# Tuning a nanobody against a YcfA family protein

A phenylalanine sits on a helix of this YcfA family protein, its aromatic ring set among leucines and charged side chains. That surface was the site for a nanobody whose mutations were tried in turn, each candidate built on the best design so far, the working design. Every structure and binding effect described here was computed, not measured.

Target sequence: MGKYEKLLFQILRGSSDANISFSDLVKLLSHFGFEMRVKGSHHIFRKDGVEERPNLQKEGSKAKPYQVKQVRNLILKYKLGDEE

Starting nanobody: EVQLLESGGGLVQAGDSLRLSCAASGRTSSIYVMGWFRQAPGKEREFVAAIDWADGITYYADSVKGRFTISRDNAKNTVYLQMNSLKPEDTAIYYCAAIASVYDAGGRSIGVRLYWGQGTQVTVSS

Modelled complex:
């Protein structure tokens, strides 16, 4: 039973957006092939083929619901997750 | 790798029922969860229903609870979405999805992949 399988399902269902760890969200984006740069509290993501460059600001240990929604919508828009 | 093949979409009247199917092939033993998403024109793709592949526990979006039922046929590696009491707002492209484990050389789950079908159109006219 893998952590990333559960996390991805939780995010895609959209029922628990207030209860997602910020560090876990960052790790999931890395798993989907995003490159990350950290500038202060800002985590800036980039991936070839994805037009958006999310800028996620860390404010405590939990991700904000709008950040979770932003990541979910990227996964769904670009059908991320079918890479090697 | 997992391949997903959807079928069963179509044009129906409000109040009608329709059943979608999604057959999985390939490395199906790695499947963790299968389910359905939908995308109406001009809207974000949204979760509809899912079934846990091991224990059969089902999950539904609030908007479809009581009207849609997800089920699984173990022998065919297939999930079904029974859609009853269809409404015009159910009109969308319906996508099958599967969450699958990625394994290392030692057989431990080290990651996740998300597989998508090509989508099947459901249109509900008033």
């Amino acid at each position: 039973m893998g952590k990333y399988e559960k996390l991805l399902f939780q995010i895609l269902r959209g029922s628990s957006d207030a209860n997602i760890s910020f560090s876990d969200l960052v790790k999931l984006l890395s798993h989907f092939g995003f490159e990350m740069r950290v500038k202060g509290s800002h985590h800036i993501f980039r991936k070839d083929g994805v037009e958006e460059r999310p800028n996620l600001q860390k404010e405590g240990s939990k991700a904000k619901p709008y950040q979770v929604k932003q990541v979910r919508n990227l996964i769904l828009k670009y059908k991320l997750g079918d890479e090697e | 790798e997992v391949q997903l093949l959807e079928s069963g979409g179509g044009l129906v009247q409000a109040g009608d029922s329709l059943r979608l199917s999604c057959a999985a092939s390939g490395r199906t033993s790695s499947i963790y969860v299968m389910g359905w998403f939908r995308q109406a024109p001009g809207k974000e793709r949204e979760f509809v229903a899912a079934i846990d592949w091991a224990d059969g526990i089902t999950y539904y979006a609030d908007s479809v609870k009581g009207r849609f039922t997800i089920s699984r046929d173990n022998a065919k590696n297939t999930v079904y979405l029974q859609m009853n009491s269809l409404k015009p707002e159910d009109t969308a492209i319906y996508y099958c999805a599967a969450i699958a484990s990625v394994y290392d050389a030692g057989g431990r789950s080290i990651g996740v992949r998300l597989y998508w079908g090509q989508g099947t159109q459901v249109t509900v006219s008033s």

Numbering runs sequentially along each chain, without an antibody scheme. At the start, all three CDR loops met the target's F9, CDR3 also reached the target's C-terminal tail, and framework residues rested against its L76.

## L to T at position 114

The first candidate changed L to T at position 114 in CDR3, where leucine touched the target's L12 and G81. For this binder, the mutation was predicted to hinder binding, and it was dropped. Threonine kept a backbone hydrogen bond with target G81 and added a bond to the L80 backbone, but lost L12. The polar gain probably could not repay the lost hydrophobic contact.

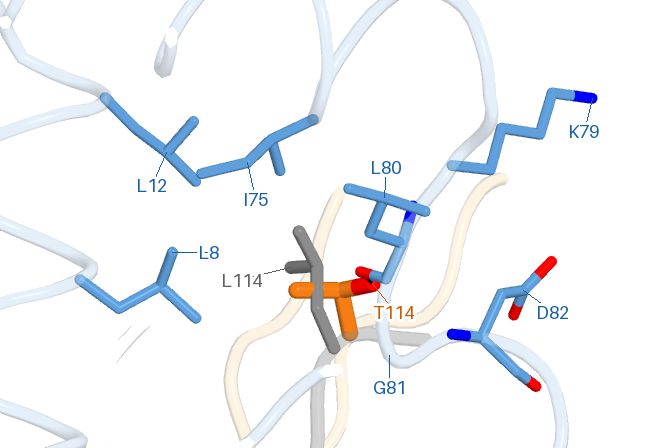
L to T at position 114, with the old side chain gray, the new one orange and target residues, including L12, L80 and G81, blue. Throughout, dashed lines are the polar contacts of just the one model drawn; the text goes by what most predictions agree on, which may be fewer bonds.

## A to P at position 105

A to P at position 105 replaced a CDR3 alanine that had no lasting contact with the target. Against the working design, predicted binding came out equivalent, and alanine stayed. Proline made no steady contact either, so the loop apparently tolerated a stiffer residue without profiting from it.

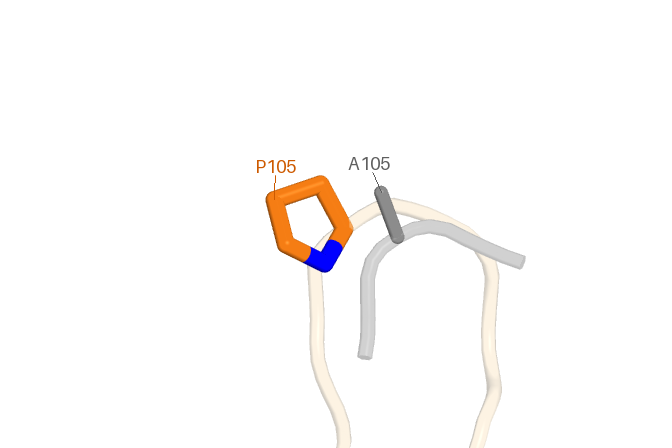
A to P at position 105, with no target residue near enough to draw.

## Y to R at position 59, L to I at position 114

This pair replaced CDR2's Y59, which lay against the target's F9 and R13, and CDR3's L114, which touched its L12 and G81. Had the binder adopted both, the expected result would have been weaker binding. Arginine kept the tyrosine's partners but put a positive charge beside target R13, while isoleucine met L8 instead of L12. Either the repulsion or the altered fit could have been responsible.

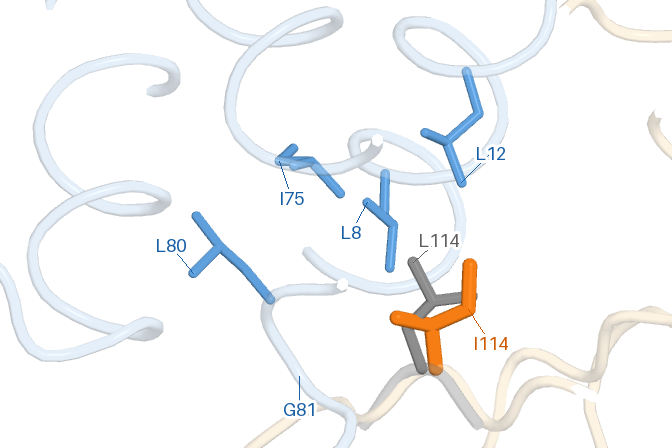
L to I at position 114, near the target's L8, L12 and G81.

## R to S at position 113, L to M at position 114

Here two CDR3 neighbors changed: R113, hydrogen-bonded to the backbone of target E83, and L114, beside target L12 and G81. The variant's modelled binding fell short of the working design's. Serine bonded to the target's G81 backbone instead, and methionine kept L12 but lost the leucine's backbone bond with G81. Together they may have loosened the hold on the tail.

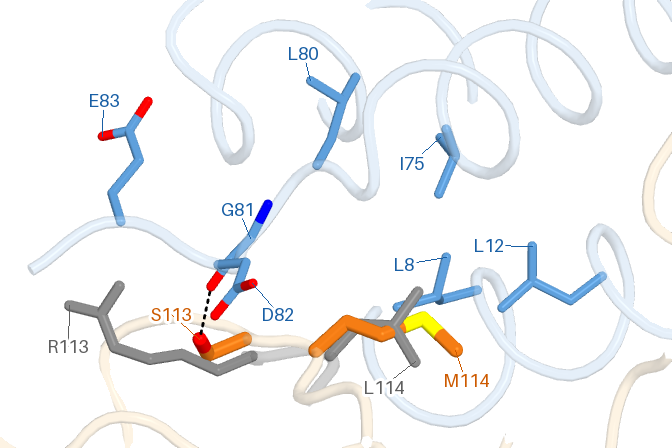
R to S at position 113 and L to M at position 114, near the target's L12, G81 and E83.

## Y to L at position 59, R to E at position 113

These mutations removed the binder's ring against target F9 and R13 and reversed the charge of the residue bonded to target E83. They were predicted to hinder binding severely. The nanobody could not be placed reliably on the target, so no contacts explain the result, though losing the ring or bringing an acid to the acidic tail could each be costly.

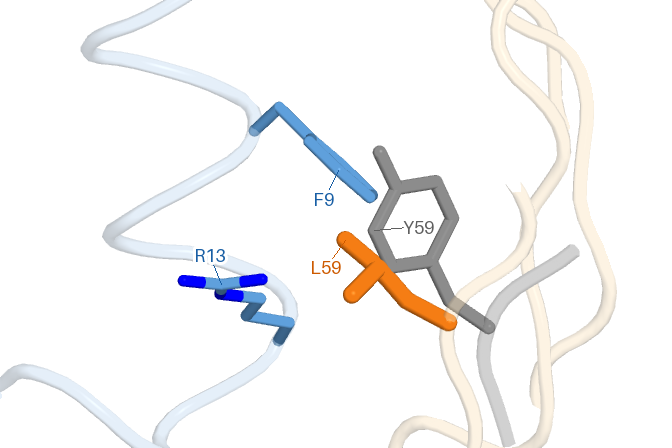
Y to L at position 59, with the target's F9 and R13.

## M to I at position 34, D to A at position 52

Next came M to I at position 34 in CDR1 and D to A at position 52 in CDR2, neither in steady contact with the target. The computed comparison favored the pair, which became the working design. The new residues also stayed off the target, but framework F47 gained contact with target F9. An indirect effect on loop shape seems plausible, and neither mutation can be credited alone.

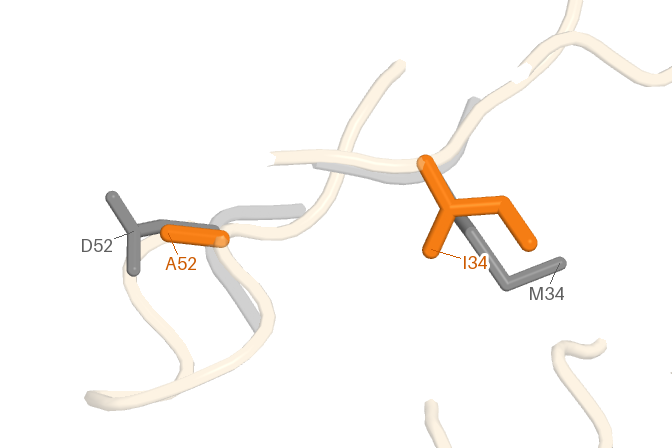
M to I at position 34 and D to A at position 52, with no target residue near enough to draw.

## Y to F at position 32

Y to F at position 32 took the hydroxyl off a CDR1 ring resting on the target's E5 and K6. Had the binder taken it on, little change in binding would have been expected, so tyrosine stayed. Phenylalanine kept the same partners, although binder V112 lost touch with target Y4. The hydroxyl apparently contributed little.

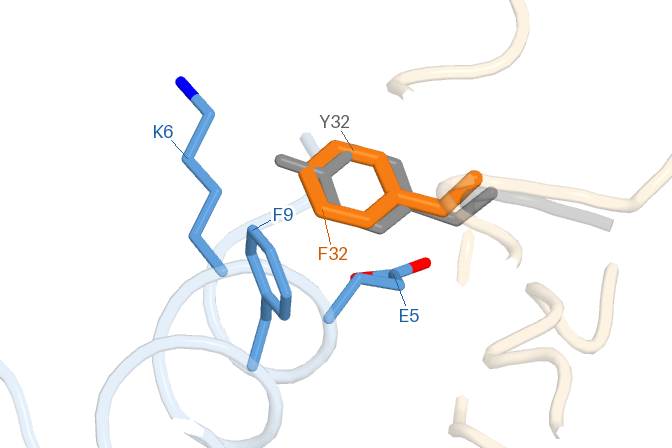
Y to F at position 32, beside the target's E5, K6 and F9.

## Y to Q at position 59, S to D at position 109

This candidate replaced binder Y59, against target F9 and R13, and CDR3's S109, which touched target M1 and hydrogen-bonded to E5. Its predicted binding paralleled the working design's, and it was not kept. Glutamine retained the tyrosine's partners and added a hydrogen bond to R13. Aspartate bonded to the target's G2 backbone but sat near the like-charged E5, while binder L114 gained contact with target G81. Gains and costs may have cancelled.

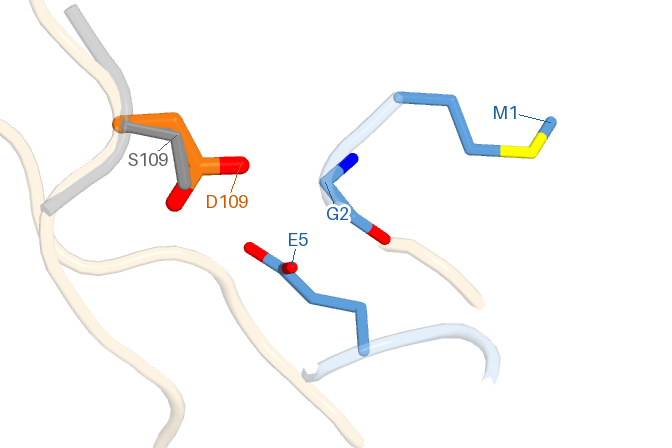
S to D at position 109, near the target's M1, G2 and E5.

## S to I at position 109, R to E at position 113

Binder S109, bonded to target E5, now changed alongside R113, which by then only grazed the target's G81, E83 and E84. For this binder, the pair was predicted to hinder binding. Isoleucine merely brushed target M1, G2 and E5, and glutamate found no steady partner. The missing hydrogen bond and repulsion from the acidic tail are both possible causes.

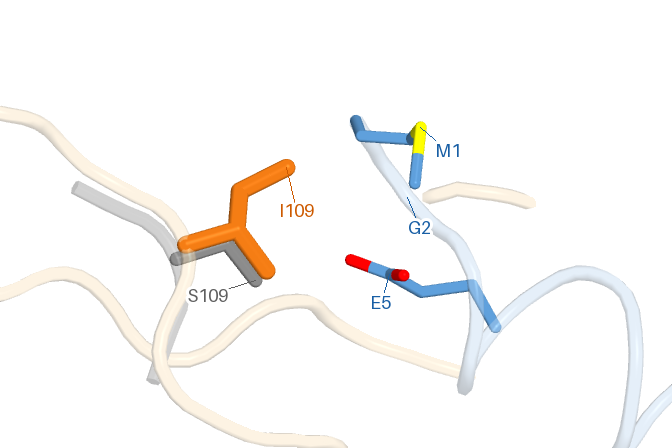
S to I at position 109, near the target's M1, G2 and E5.

## S to F at position 109, L to F at position 114

Phenylalanine replaced both S109, the binder's partner for target M1 and E5, and L114, which touched target L12 and shared backbone bonds with G81 and D82. Set against the working design, computed binding was worse. F109 lay against target Y4 and E5 without a hydrogen bond. F114 reached target L12, I75, L76 and G81, but the D82 bond went, and binder R45 left target L76. The paired change could not show which mutation was costly.

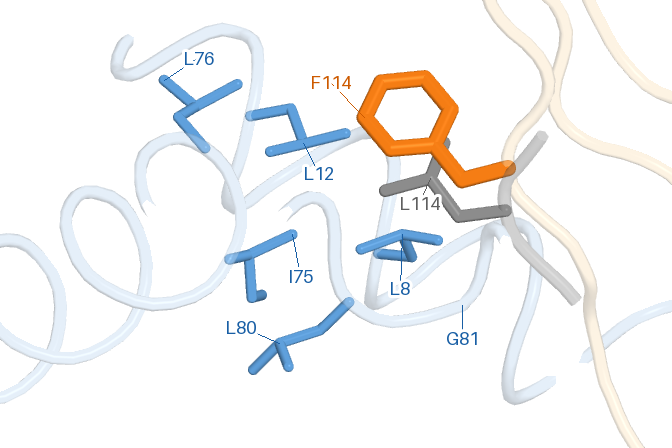
L to F at position 114, among the target's L8, L12, I75 and L76.

## R to K at position 113

R to K at position 113 kept the positive charge on a residue that skimmed the target's G81, E83 and E84. Adopting it would have left predicted binding about the same, and arginine stayed. Lysine hydrogen-bonded to the backbone of target E84, but a bond to a probably mobile chain end may be worth little.

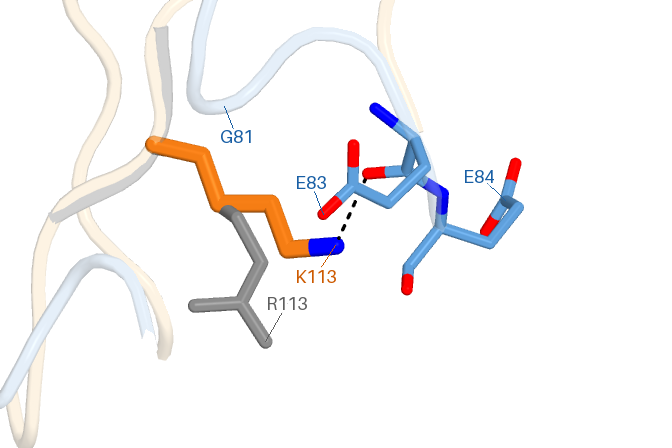
R to K at position 113, beside the target's G81, E83 and E84.

## V to A at position 33, Y to N at position 115

Two side chains shrank here: CDR1's V33, against target F9, and CDR3's Y115, in faint contact with target D82. The variant outperformed the working design in modelled binding and took its place. Alanine still touched F9, and asparagine hydrogen-bonded to D82. Binder Y32 gained target F9 and binder V112 gained target L8 and F32, while framework R45 and F47 lost target L76 and F9, respectively. A closer fit around F9, the new bond, or both may have helped.

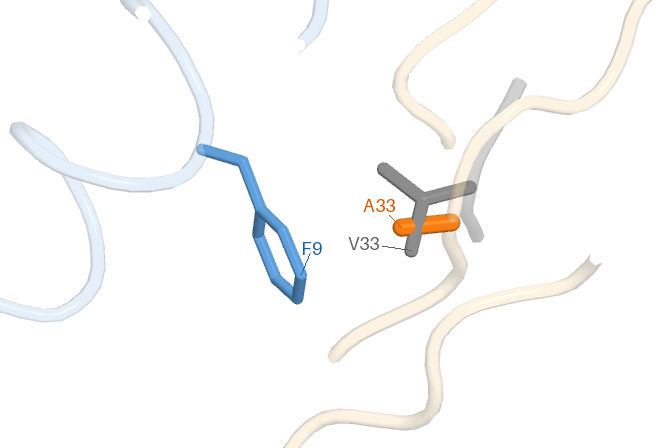
V to A at position 33, next to the target's F9.

## Y to W at position 59, S to I at position 109

These mutations enlarged the binder's ring against target F9 and R13 and removed the serine bonded to target E5. Together they were predicted to hinder binding. Tryptophan kept the tyrosine's partners, but isoleucine touched only target M1, and binder V112 lost its backbone bond to target H31 and its contact with F32. That suggests a disturbed CDR3, although either mutation might have caused it.

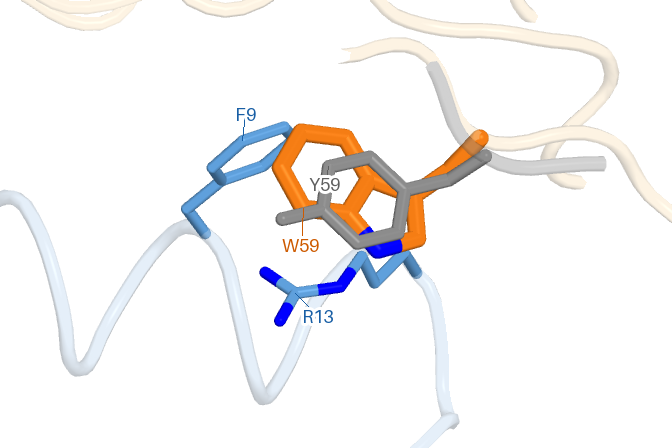
Y to W at position 59, with the target's F9 and R13.

## Y to L at position 59

Y to L at position 59 returned alone, again replacing the ring against target F9 and R13. Compared with the working design, predicted binding was far worse. Leucine still touched both residues, while binder V112 lost its hold on target H31 and F32. The local contacts do not explain so large a drop, but a short, branched side chain may cover F9 and R13 less well and let the binder shift.

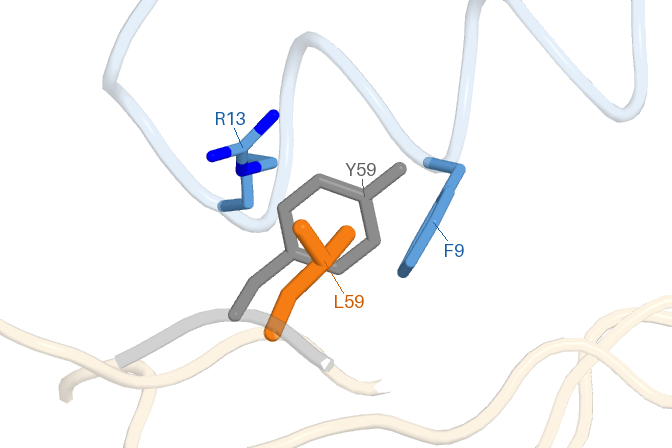
Y to L at position 59, beside the target's F9 and R13.

## L to F at position 114

L to F at position 114 was also tried alone, where leucine touched target L12 and shared a backbone bond with G81. With this mutation, the expected result was improved binding, and it joined the working design. Phenylalanine kept the bond and contacted target L8, L12, I75, L76 and G81, while binder R113 settled against target E84. The ring probably filled the hydrophobic hollow between the helices more completely. Its earlier setback may therefore have come from the accompanying F109 or the different background.

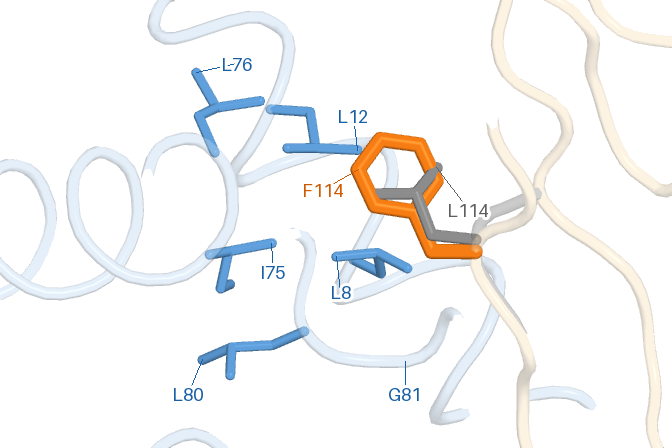
L to F at position 114, among the target's L8, L12, I75, L76 and G81.

## Y to T at position 32, S to Q at position 109

This candidate replaced binder Y32, which lay across target E5, K6 and F9, and binder S109, still bonded to E5. Its computed binding fell far below the working design's. Threonine kept only E5, while glutamine preserved the hydrogen bond and touched target Y4. Contacts moved elsewhere too: binder I99 lost target E5 and L12, and binder A52 and Y59 met target M1. Losing the ring, lengthening residue 109, or both probably shifted the whole pose.

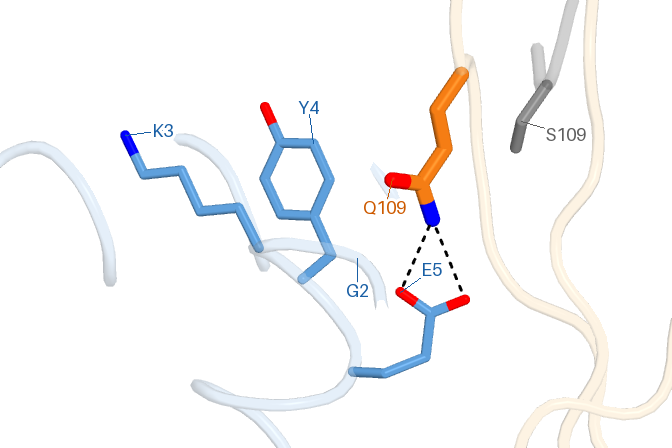
S to Q at position 109, with the old binder overlaid on the new pose, near the target's G2, K3, Y4 and E5.

## The resulting design

The best design overall carried V to A at position 33, M to I at position 34, D to A at position 52, L to F at position 114 and Y to N at position 115. It was predicted to bind far better than the start, with a confidently modelled interface.

Final nanobody: EVQLLESGGGLVQAGDSLRLSCAASGRTSSIYAIGWFRQAPGKEREFVAAIAWADGITYYADSVKGRFTISRDNAKNTVYLQMNSLKPEDTAIYYCAAIASVYDAGGRSIGVRFNWGQGTQVTVSS

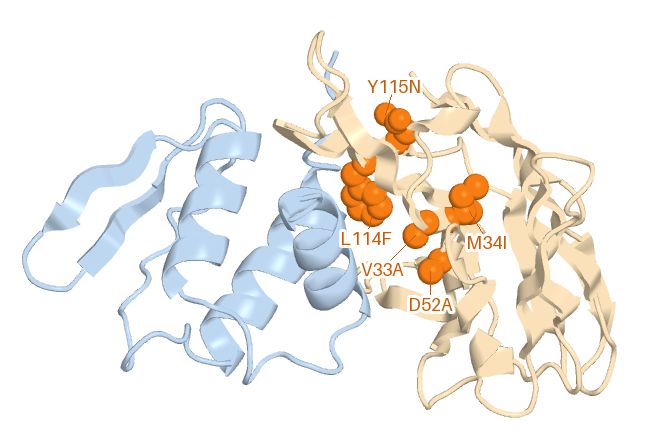
The whole final complex, with the target pale blue, the binder pale orange and side chains that differ from the start as orange spheres.

## What this target wants from a binder

The predictions favored a hydrophobic center with polar edges. At binder position 114, phenylalanine best suited the hollow formed by target L8, L12, I75 and L76, with binder F37, I99, V112 and W116 covering the surrounding surface. Around target F9, they favored an aromatic ring at binder position 32 and tyrosine at 59, where glutamine was tolerated in one pairing. Alanine at 33 with asparagine at 115 helped as a pair, as did isoleucine at 34 with alanine at 52.

At the edges, the favored design offered small hydrogen-bonding serines at 101 and 109 to target E5, and a positive residue at 113 and asparagine at 115 to the acidic tail. The clearest things to avoid were leucine at 59 and threonine at 114. Bulky side chains at 109, glutamate at 113 and threonine at 32 also fared poorly in the predictions, though each was only tried alongside another mutation.